Nanobody replacements against a WYL domain-containing protein

The target was a WYL domain-containing protein from Clostridia.

Target sequence: MKVIAENVEMVAWFDHAGTPRPVRFRHRGTVVRVENIQEIRDERLAGQRIKLYRCQSIINEELKVYELKYELDSCKWYLWKG

Starting nanobody, numbered sequentially along the chain: QVQLQESGGGLVQPGGSLRLSCAASGGTEDYIEESWVRQAPGEGREWVSSINIRSGATFYADSVKGRFTIARDNVKNTLYLLMDSLKSDDTAVYYCAKTGGYFGSSKGTHWGQGTQVTVSS

Modelled complex:
């Protein structure tokens, strides 16, 4: 995957412990549903705590693979890699 | 163009095992991930498992973790799904898929025709 690093609007679900799960985001006018989260990694990037989500969605019969980033301190979401 | 042919499905009792195969022929398209996706009658498609082509990393849906194993034989260009401890809820048509598309890419996905797995006593 190549780095995209695009800040996105995100609908996320937070459980009782405050743990986020991405649900859907907007990319260039199109809503993308996060259908499958294959792996979640907690990391530190440039001193910031982040969560990385390896995702897969079926869009018009095509499997698309991508990675989302959530920055815990800023509460910002990115289409990180794809 | 790549052609995908699944095999290995069948009727099995609960607790039994099956090995699904997905043989690929033709095409030299670059793809990034191979997946198994299943569909029970009257339901949407459910992702089962994936393997990343370059890293070999494997991923599983929670419903199959510990029971199913995805593997690839690069020499035979064949994807496998080893299914153990089968339950009635595993009854479905199983499709293999190969995708060359990252998000936003126009590269396509190739789907197999499916193989039926039926788990019943």
């Amino acid at each position: 995957m190549k780095v995209i690093a695009e800040n996105v609007e995100m609908v996320a679900w937070f459980d009782h412990a405050g743990t986020p799960r991405p649900v859907r985001f907007r990319h260039r006018g199109t809503v993308v549903r996060v259908e499958n989260i294959q792996e979640i990694r907690d990391e530190r990037l440039a001193g910031q705590r982040i969560k990385l989500y390896r995702c897969q969605s079926i869009i018009n019969e095509e499997l698309k693979v991508y990675e989302l980033k959530y920055e815990l301190d800023s509460c910002k979401w990115y289409l990180w890699k794809g | 163009q790549v052609q995908l042919q699944e095999s290995g499905g069948g009727l099995v009792q609960p607790g039994g095992s099956l090995r699904l195969s997905c043989a690929a022929s033709g095409g030299t398209e670059d793809y990034i991930e191979e997946s198994w996706v299943r569909q029970a009658p009257g339901e949407g498609r459910e992702w089962v498992s994936s393997i990343n082509i370059r890293s070999g990393a494997t991923f599983y849906a929670d419903s199959v973790k510990g029971r199913f194993t995805i593997a690839r034989d690069n020499v035979k260009n064949t994807l496998y799904l080893l299914m153990d401890s089968l339950k009635s809820d595993d009854t479905a048509v199983y499709y293999c898929a190969k995708t060359g598309g990252y998000f936003g890419s126009s590269k396509g996905t190739h789907w197999g025709q499916g193989t039926q797995v039926t788990v019943s006593s």

Every structure here was modeled and every binding effect predicted, with nothing measured.

The first mutant changed nanobody asparagine 52 to phenylalanine in CDR2, and glycine 101 to proline and serine 105 to arginine in CDR3. Asn52 had grazed target Arg54, Gly101 had brushed target Leu63, Lys64 and Val65, and the Ser105 backbone had hydrogen-bonded to that lysine. The mutant ranked far worse than the start. It gave no reliable model of the complex, and no single replacement could be blamed.

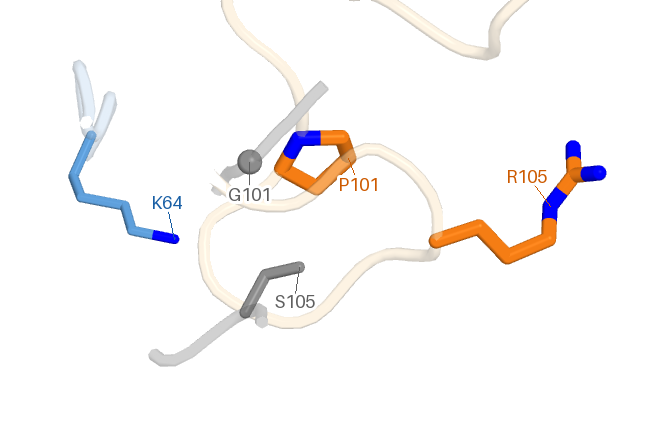
Glycine 101 to proline and serine 105 to arginine near target Lys64, with old side chains gray, new ones orange and target residues blue. Throughout, dashed lines are the polar contacts of just the one model drawn; a bond that most other predictions lack is treated as absent in the text.

Next came serine 50 to asparagine in CDR2, with serine 105 to leucine and serine 106 to tyrosine. Ser50 had hydrogen-bonded to target Gln38 and Gln56, and Ser105 to target Lys64, while Ser106 had no lasting partner. These replacements were predicted to impair binding severely. No dependable pose emerged, perhaps because the glutamines needed a short partner.

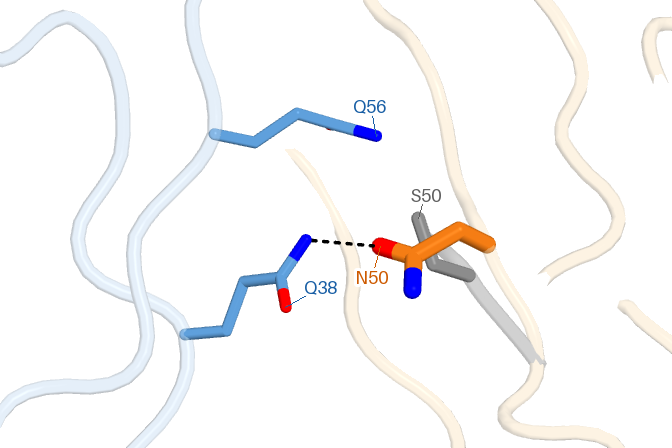
Serine 50 to asparagine beside target Gln38 and Gln56.

Glutamate 33 to tyrosine in CDR1 was paired with glycine 108 to lysine in CDR3. Glu33 had hydrogen-bonded to target Gln38 and Gln56, formed a salt bridge with target Arg54 and rested against target Val65. Gly108 had grazed target Glu62. The pair was expected to enhance affinity, and this mutant became the current lead. Tyr33 kept the Gln38 bond and lay against Gln38 and Val65. Lys108 only brushed Glu62, though their opposite charges may have helped. Elsewhere, framework Val37 gained contact with target Ile58, while framework Arg45 lost its salt bridge to target Glu61.

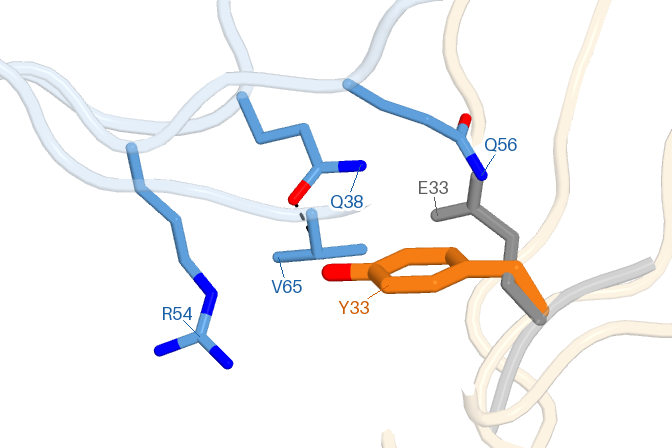
Glutamate 33 to tyrosine among target Gln38, Arg54, Gln56 and Val65.

Glycine 101 to isoleucine was tried alone. In the current lead, Gly101 shared a backbone hydrogen bond with Val65, in a target strand. The replacement was predicted to destabilize the complex greatly, and the nanobody could not be placed reliably. Such closely paired backbones probably left no room for a side chain.

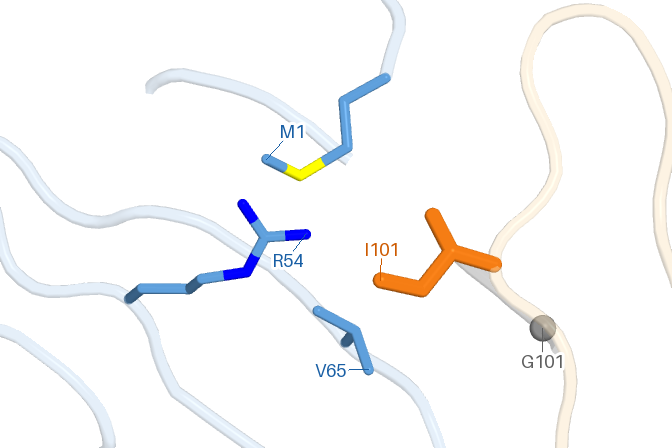
Glycine 101 to isoleucine near target Met1, Arg54 and Val65.

A CDR3 mutant combined glycine 101 to serine, tyrosine 102 to aspartate, phenylalanine 103 to asparagine and threonine 109 to isoleucine. Beside the Gly101 backbone bond, Tyr102 had covered target Met1, Val65 and Gly82, and Phe103 had nestled among target Ile4, His27, Ile59, Tyr66, Leu79 and Gly82. Thr109 had hydrogen-bonded to target Glu62 and Leu63. The mutant ranked far worse and had no credible pose. Putting a polar amide into a largely hydrophobic pocket was one likely cost.

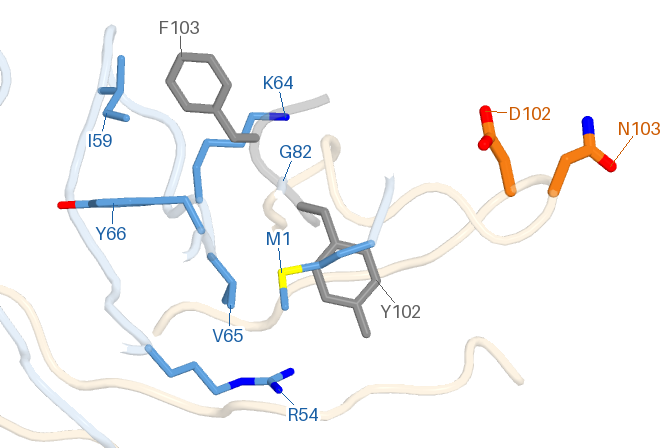
Phenylalanine 103 to asparagine and tyrosine 102 to aspartate near target Met1, Ile59, Val65 and Tyr66.

Phenylalanine 103 to asparagine recurred with tyrosine 33 to histidine, phenylalanine 59 to serine and glycine 104 to aspartate. Phe103 had filled the pocket, Tyr33 had bonded to target Gln38, Phe59 in CDR2 had covered target Asn36 and Gln38, and Gly104 had skimmed target Lys2 and Gly82. Affinity was expected to fall sharply. The model was unreliable, plausibly because too much nonpolar contact had been removed.

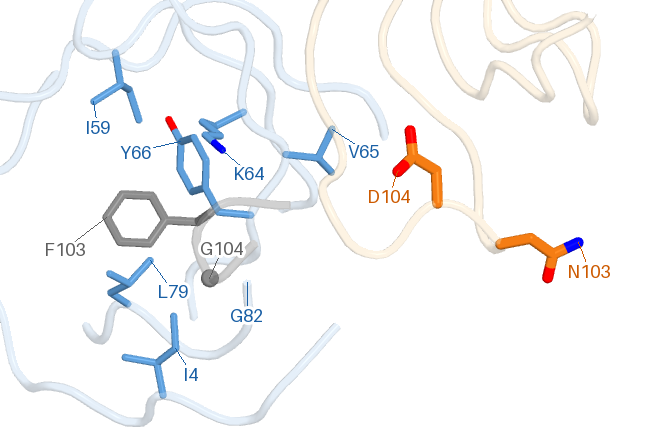
Phenylalanine 103 to asparagine and glycine 104 to aspartate near target Ile59, Tyr66, Leu79 and Gly82.

Another mutant carried tyrosine 33 to glutamine, isoleucine 53 to tryptophan, alanine 57 to serine and lysine 108 to glycine. Tyr33 had touched target Gln38 and Val65, Lys108 had lain near target Glu62, and the two CDR2 residues had no persistent contacts. The set was predicted to be very harmful. Without a trustworthy pose, the cause remained open.

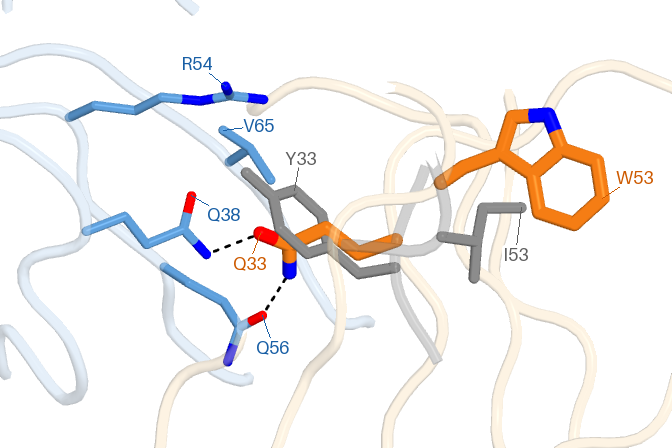
Tyrosine 33 to glutamine and isoleucine 53 to tryptophan, with target Gln38, Arg54, Gln56 and Val65.

Threonine 99 to serine and tyrosine 102 to serine shortened two CDR3 side chains. Thr99 had leaned on target Leu63 and bonded to its backbone, while Tyr102 had covered target Met1, Val65 and Gly82. The pair was predicted to be harmless but no better, so the current lead stayed. Ser99 kept the bond and Ser102 still reached Met1 and Gly82, suggesting that the methyl group and ring were dispensable.

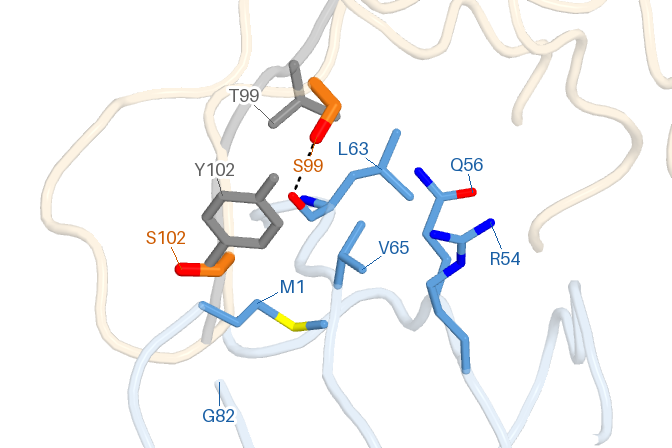
Tyrosine 102 to serine and threonine 99 to serine near target Met1, Leu63, Val65 and Gly82.

Phenylalanine 103 to serine altered only the residue seated against target Ile59, Tyr66 and their pocket neighbors. It was predicted to impair binding greatly, and no convincing complex resulted. Serine was probably too small and polar to anchor the loop there.

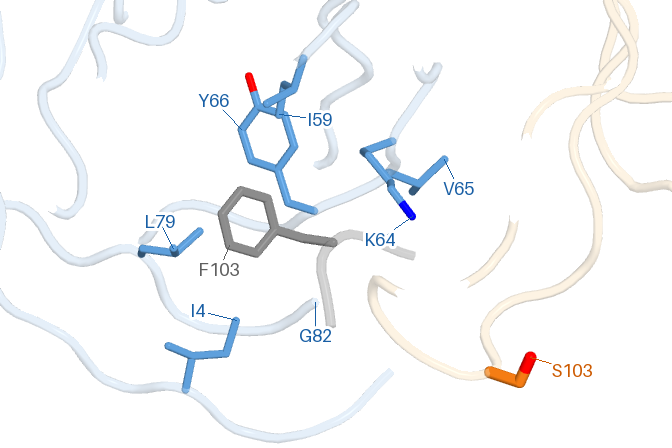
Phenylalanine 103 to serine among target Ile4, Ile59, Tyr66 and Leu79.

Serine 35 to phenylalanine in CDR1 came with serine 50 to glutamine and lysine 108 to tryptophan. Ser35 had brushed target Gln56 and Leu63, Ser50 had bonded to that glutamine, and Lys108 had grazed target Glu62. This mutant ranked far worse. Its pose was uncertain, but crowding around Gln56 was a possible cause.

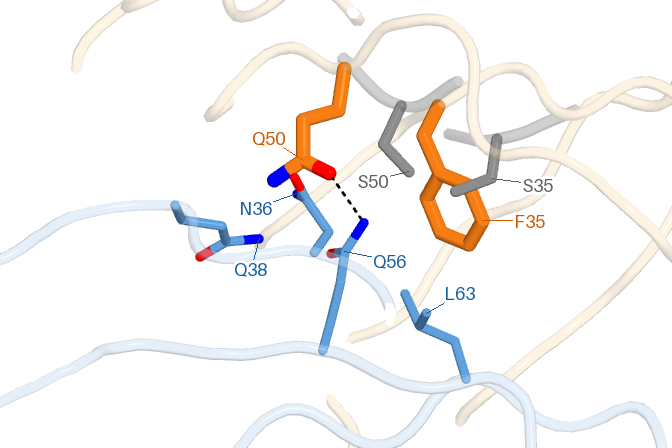
Serine 50 to glutamine and serine 35 to phenylalanine near target Asn36, Gln38, Gln56 and Leu63.

Tyrosine 33 to glutamine was then made alone, removing the ring that lay against target Gln38 and Val65. It was predicted to improve binding and entered the current lead. Gln33 hydrogen-bonded to both target Gln38 and Gln56. An amide can donate and accept hydrogen bonds, which apparently outweighed the lost packing. The earlier loss with Gln33 therefore probably arose from its companions.

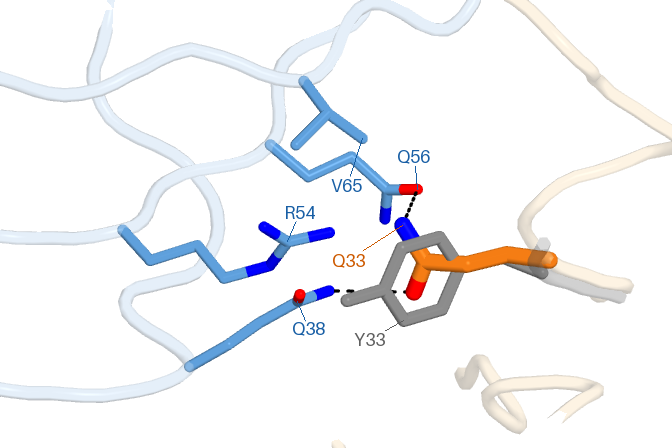
Tyrosine 33 to glutamine among target Gln38, Arg54, Gln56 and Val65.

Glutamate 29 to serine in CDR1 was combined with isoleucine 53 to threonine, glycine 104 to serine and lysine 108 to isoleucine. The first two residues had no regular partners, while Gly104 had skimmed target Gly82 and Lys108 target Glu62. The combination was expected to reduce affinity greatly. Ser104 nevertheless gained a hydrogen bond to the Gly82 backbone, and Ile108 stayed near Glu62. The contacts did not explain the loss, though removing the positive charge may have mattered.

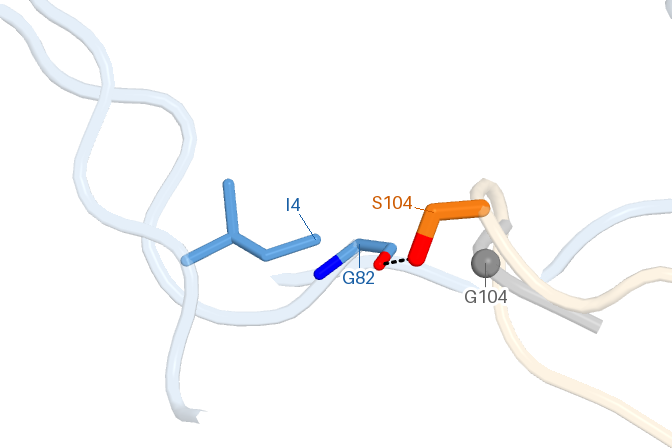
Glycine 104 to serine beside target Ile4 and Gly82.

Serine 50 to asparagine returned with serine 105 to threonine and threonine 109 to valine. Ser50 had bonded to target Gln56, Ser105 to target Lys64, and Thr109 to target Glu62 and Leu63. The complex was predicted to be strongly destabilized, with no reliable pose. Valine resembles threonine in shape but lacks its hydroxyl, so lost hydrogen bonding may have contributed.

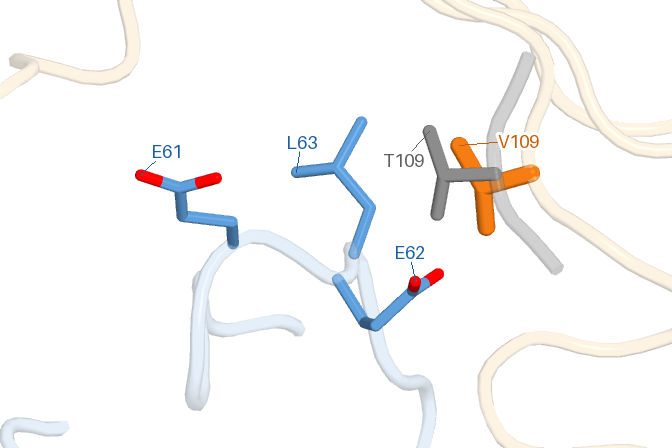
Threonine 109 to valine beside target Glu61, Glu62 and Leu63.

Within CDR3, alanine 97 to valine accompanied glycine 101 to glutamine, phenylalanine 103 to asparagine and lysine 108 to asparagine. Ala97 and Lys108 had lightly touched target Leu63 and Glu62, respectively, while Gly101 and the pocket-filling Phe103 had paired with the target Val65 backbone. The mutant ranked far worse. Val97 pressed against Leu63, but the nanobody shifted and the other new residues held no contacts, suggesting that the loop had lost its anchor.

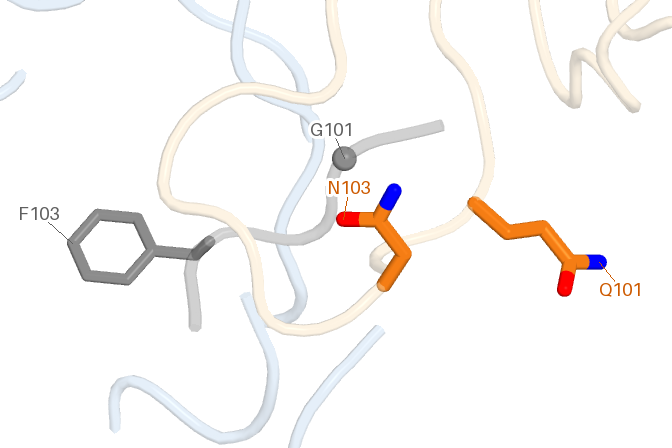
Phenylalanine 103 to asparagine and glycine 101 to glutamine in the nanobody.

The next replacements were threonine 99 to isoleucine, tyrosine 102 to leucine, phenylalanine 103 to tyrosine and serine 105 to tyrosine. The old residues had engaged, in order, the target's Leu63, Met1 patch, pocket and Lys64. Binding was predicted to be badly impaired. In a displaced pose, Ile99 touched Leu63 without a hydrogen bond, Tyr103 merely grazed target Gly82, and the other two lost contact. The pocket may have accommodated an added hydroxyl poorly, although that replacement was not isolated.

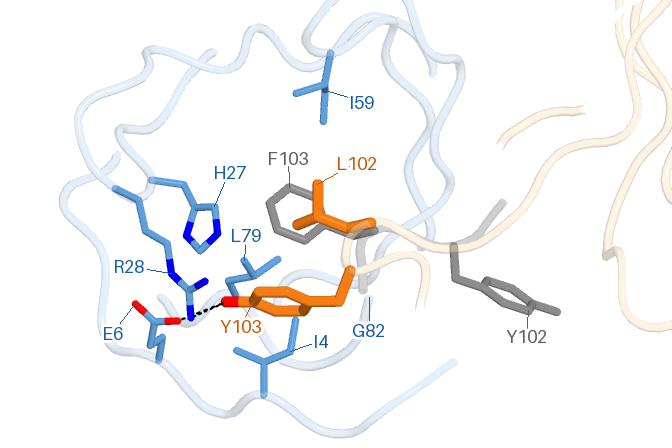
Phenylalanine 103 to tyrosine and tyrosine 102 to leucine, with target His27, Ile59, Leu79 and Gly82.

Isoleucine 53 to tryptophan and lysine 108 to glycine were retried as a pair. Ile53 had no stable contact, and Lys108 had just reached target Glu62. The pair was predicted to be very harmful. Trp53 found no partner and Gly108 still brushed Glu62, so the contacts offered little explanation. Lost charge attraction was again a possibility.

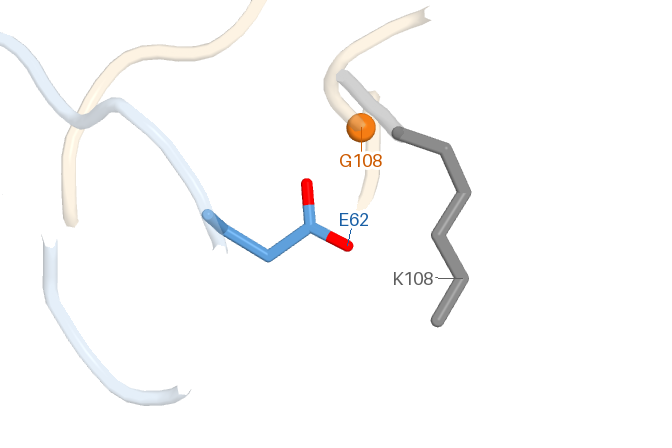
Lysine 108 to glycine beside target Glu62.

Another CDR3 mutant joined threonine 99 to serine, phenylalanine 103 to isoleucine, glycine 104 to serine and serine 106 to glycine. Thr99 had bonded to target Leu63, Phe103 had occupied the pocket, Gly104 had skimmed target Gly82, and Ser106 had no partner. The set was predicted to stabilize the complex and was carried forward. Ile103 preserved the pocket contacts and the backbone bond to target Val65, suggesting that an aromatic ring was unnecessary. Ser99 kept its bond, Ser104 bonded to the Gly82 backbone, and Gly106 brushed target Lys64. No replacement could be credited separately.

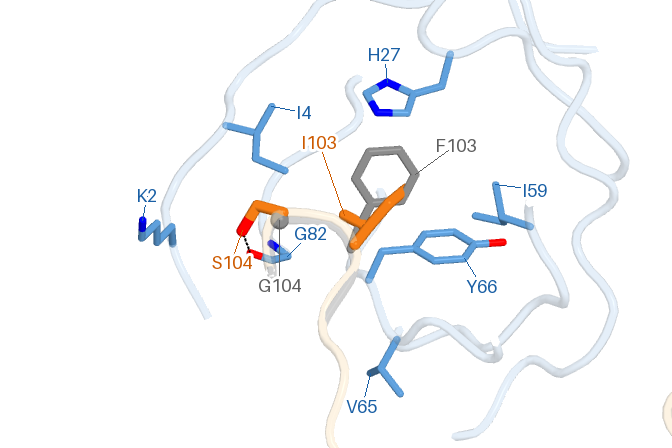
Phenylalanine 103 to isoleucine and glycine 104 to serine among target His27, Ile59, Tyr66 and Gly82.

Isoleucine 32 to threonine in CDR1 came with isoleucine 53 to threonine and lysine 108 to arginine. Ile32 had grazed target Arg54 and Val65, Ile53 had no partner, and Lys108 by then formed a salt bridge with target Glu62. This mutant ranked better and became the current lead. Neither threonine held a contact, but Arg108 kept the bridge and also lay against Glu62, a plausible contribution. Nanobody Ser99 switched its hydrogen bond from target Leu63 to target Gln56.

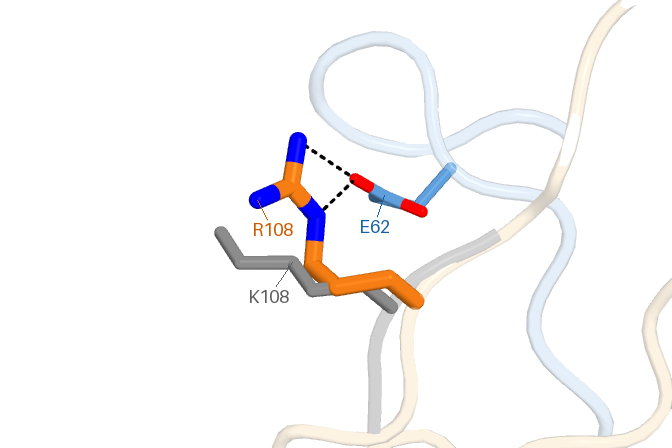
Lysine 108 to arginine beside target Glu62.

That mutant was the best overall and ranked far better than the start, with a confidently modeled interface. Its new residues were Thr32, Gln33, Thr53, Ser99, Ile103, Ser104, Gly106 and Arg108.

Final sequence: QVQLQESGGGLVQPGGSLRLSCAASGGTEDYTQESWVRQAPGEGREWVSSINTRSGATFYADSVKGRFTIARDNVKNTLYLLMDSLKSDDTAVYYCAKSGGYISSGKRTHWGQGTQVTVSS

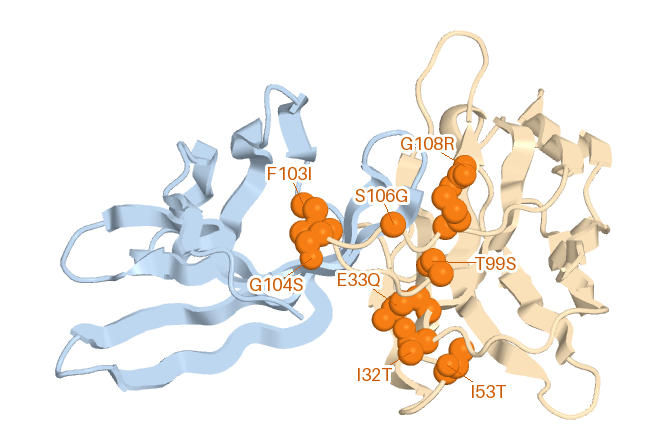
The whole final complex, with the target pale blue, the nanobody pale orange and side chains that differ from the start as orange spheres.

The predictions favored a binder whose CDR3 paired with the target Val65 backbone, with glycine at 101 and a hydrophobic isoleucine or phenylalanine at 103 against target His27, Ile59 and Tyr66. They favored glutamine at 33 facing target Gln38 and Gln56. Less directly, combined replacements supported small hydroxyl-bearing residues at 50, 99 and 109, and a positive residue at 108 beside target Glu62. Binder Val37, Trp47, Phe59 and Trp111 supplied the surrounding packing, while position 102 tolerated serine. The clearest things to avoid were bulk at 101 and a small polar residue at 103. Enlarging binder Ser50 or Ser105, or removing the charge at 108 or the hydroxyl at 109, always accompanied large predicted losses, although none was tested alone.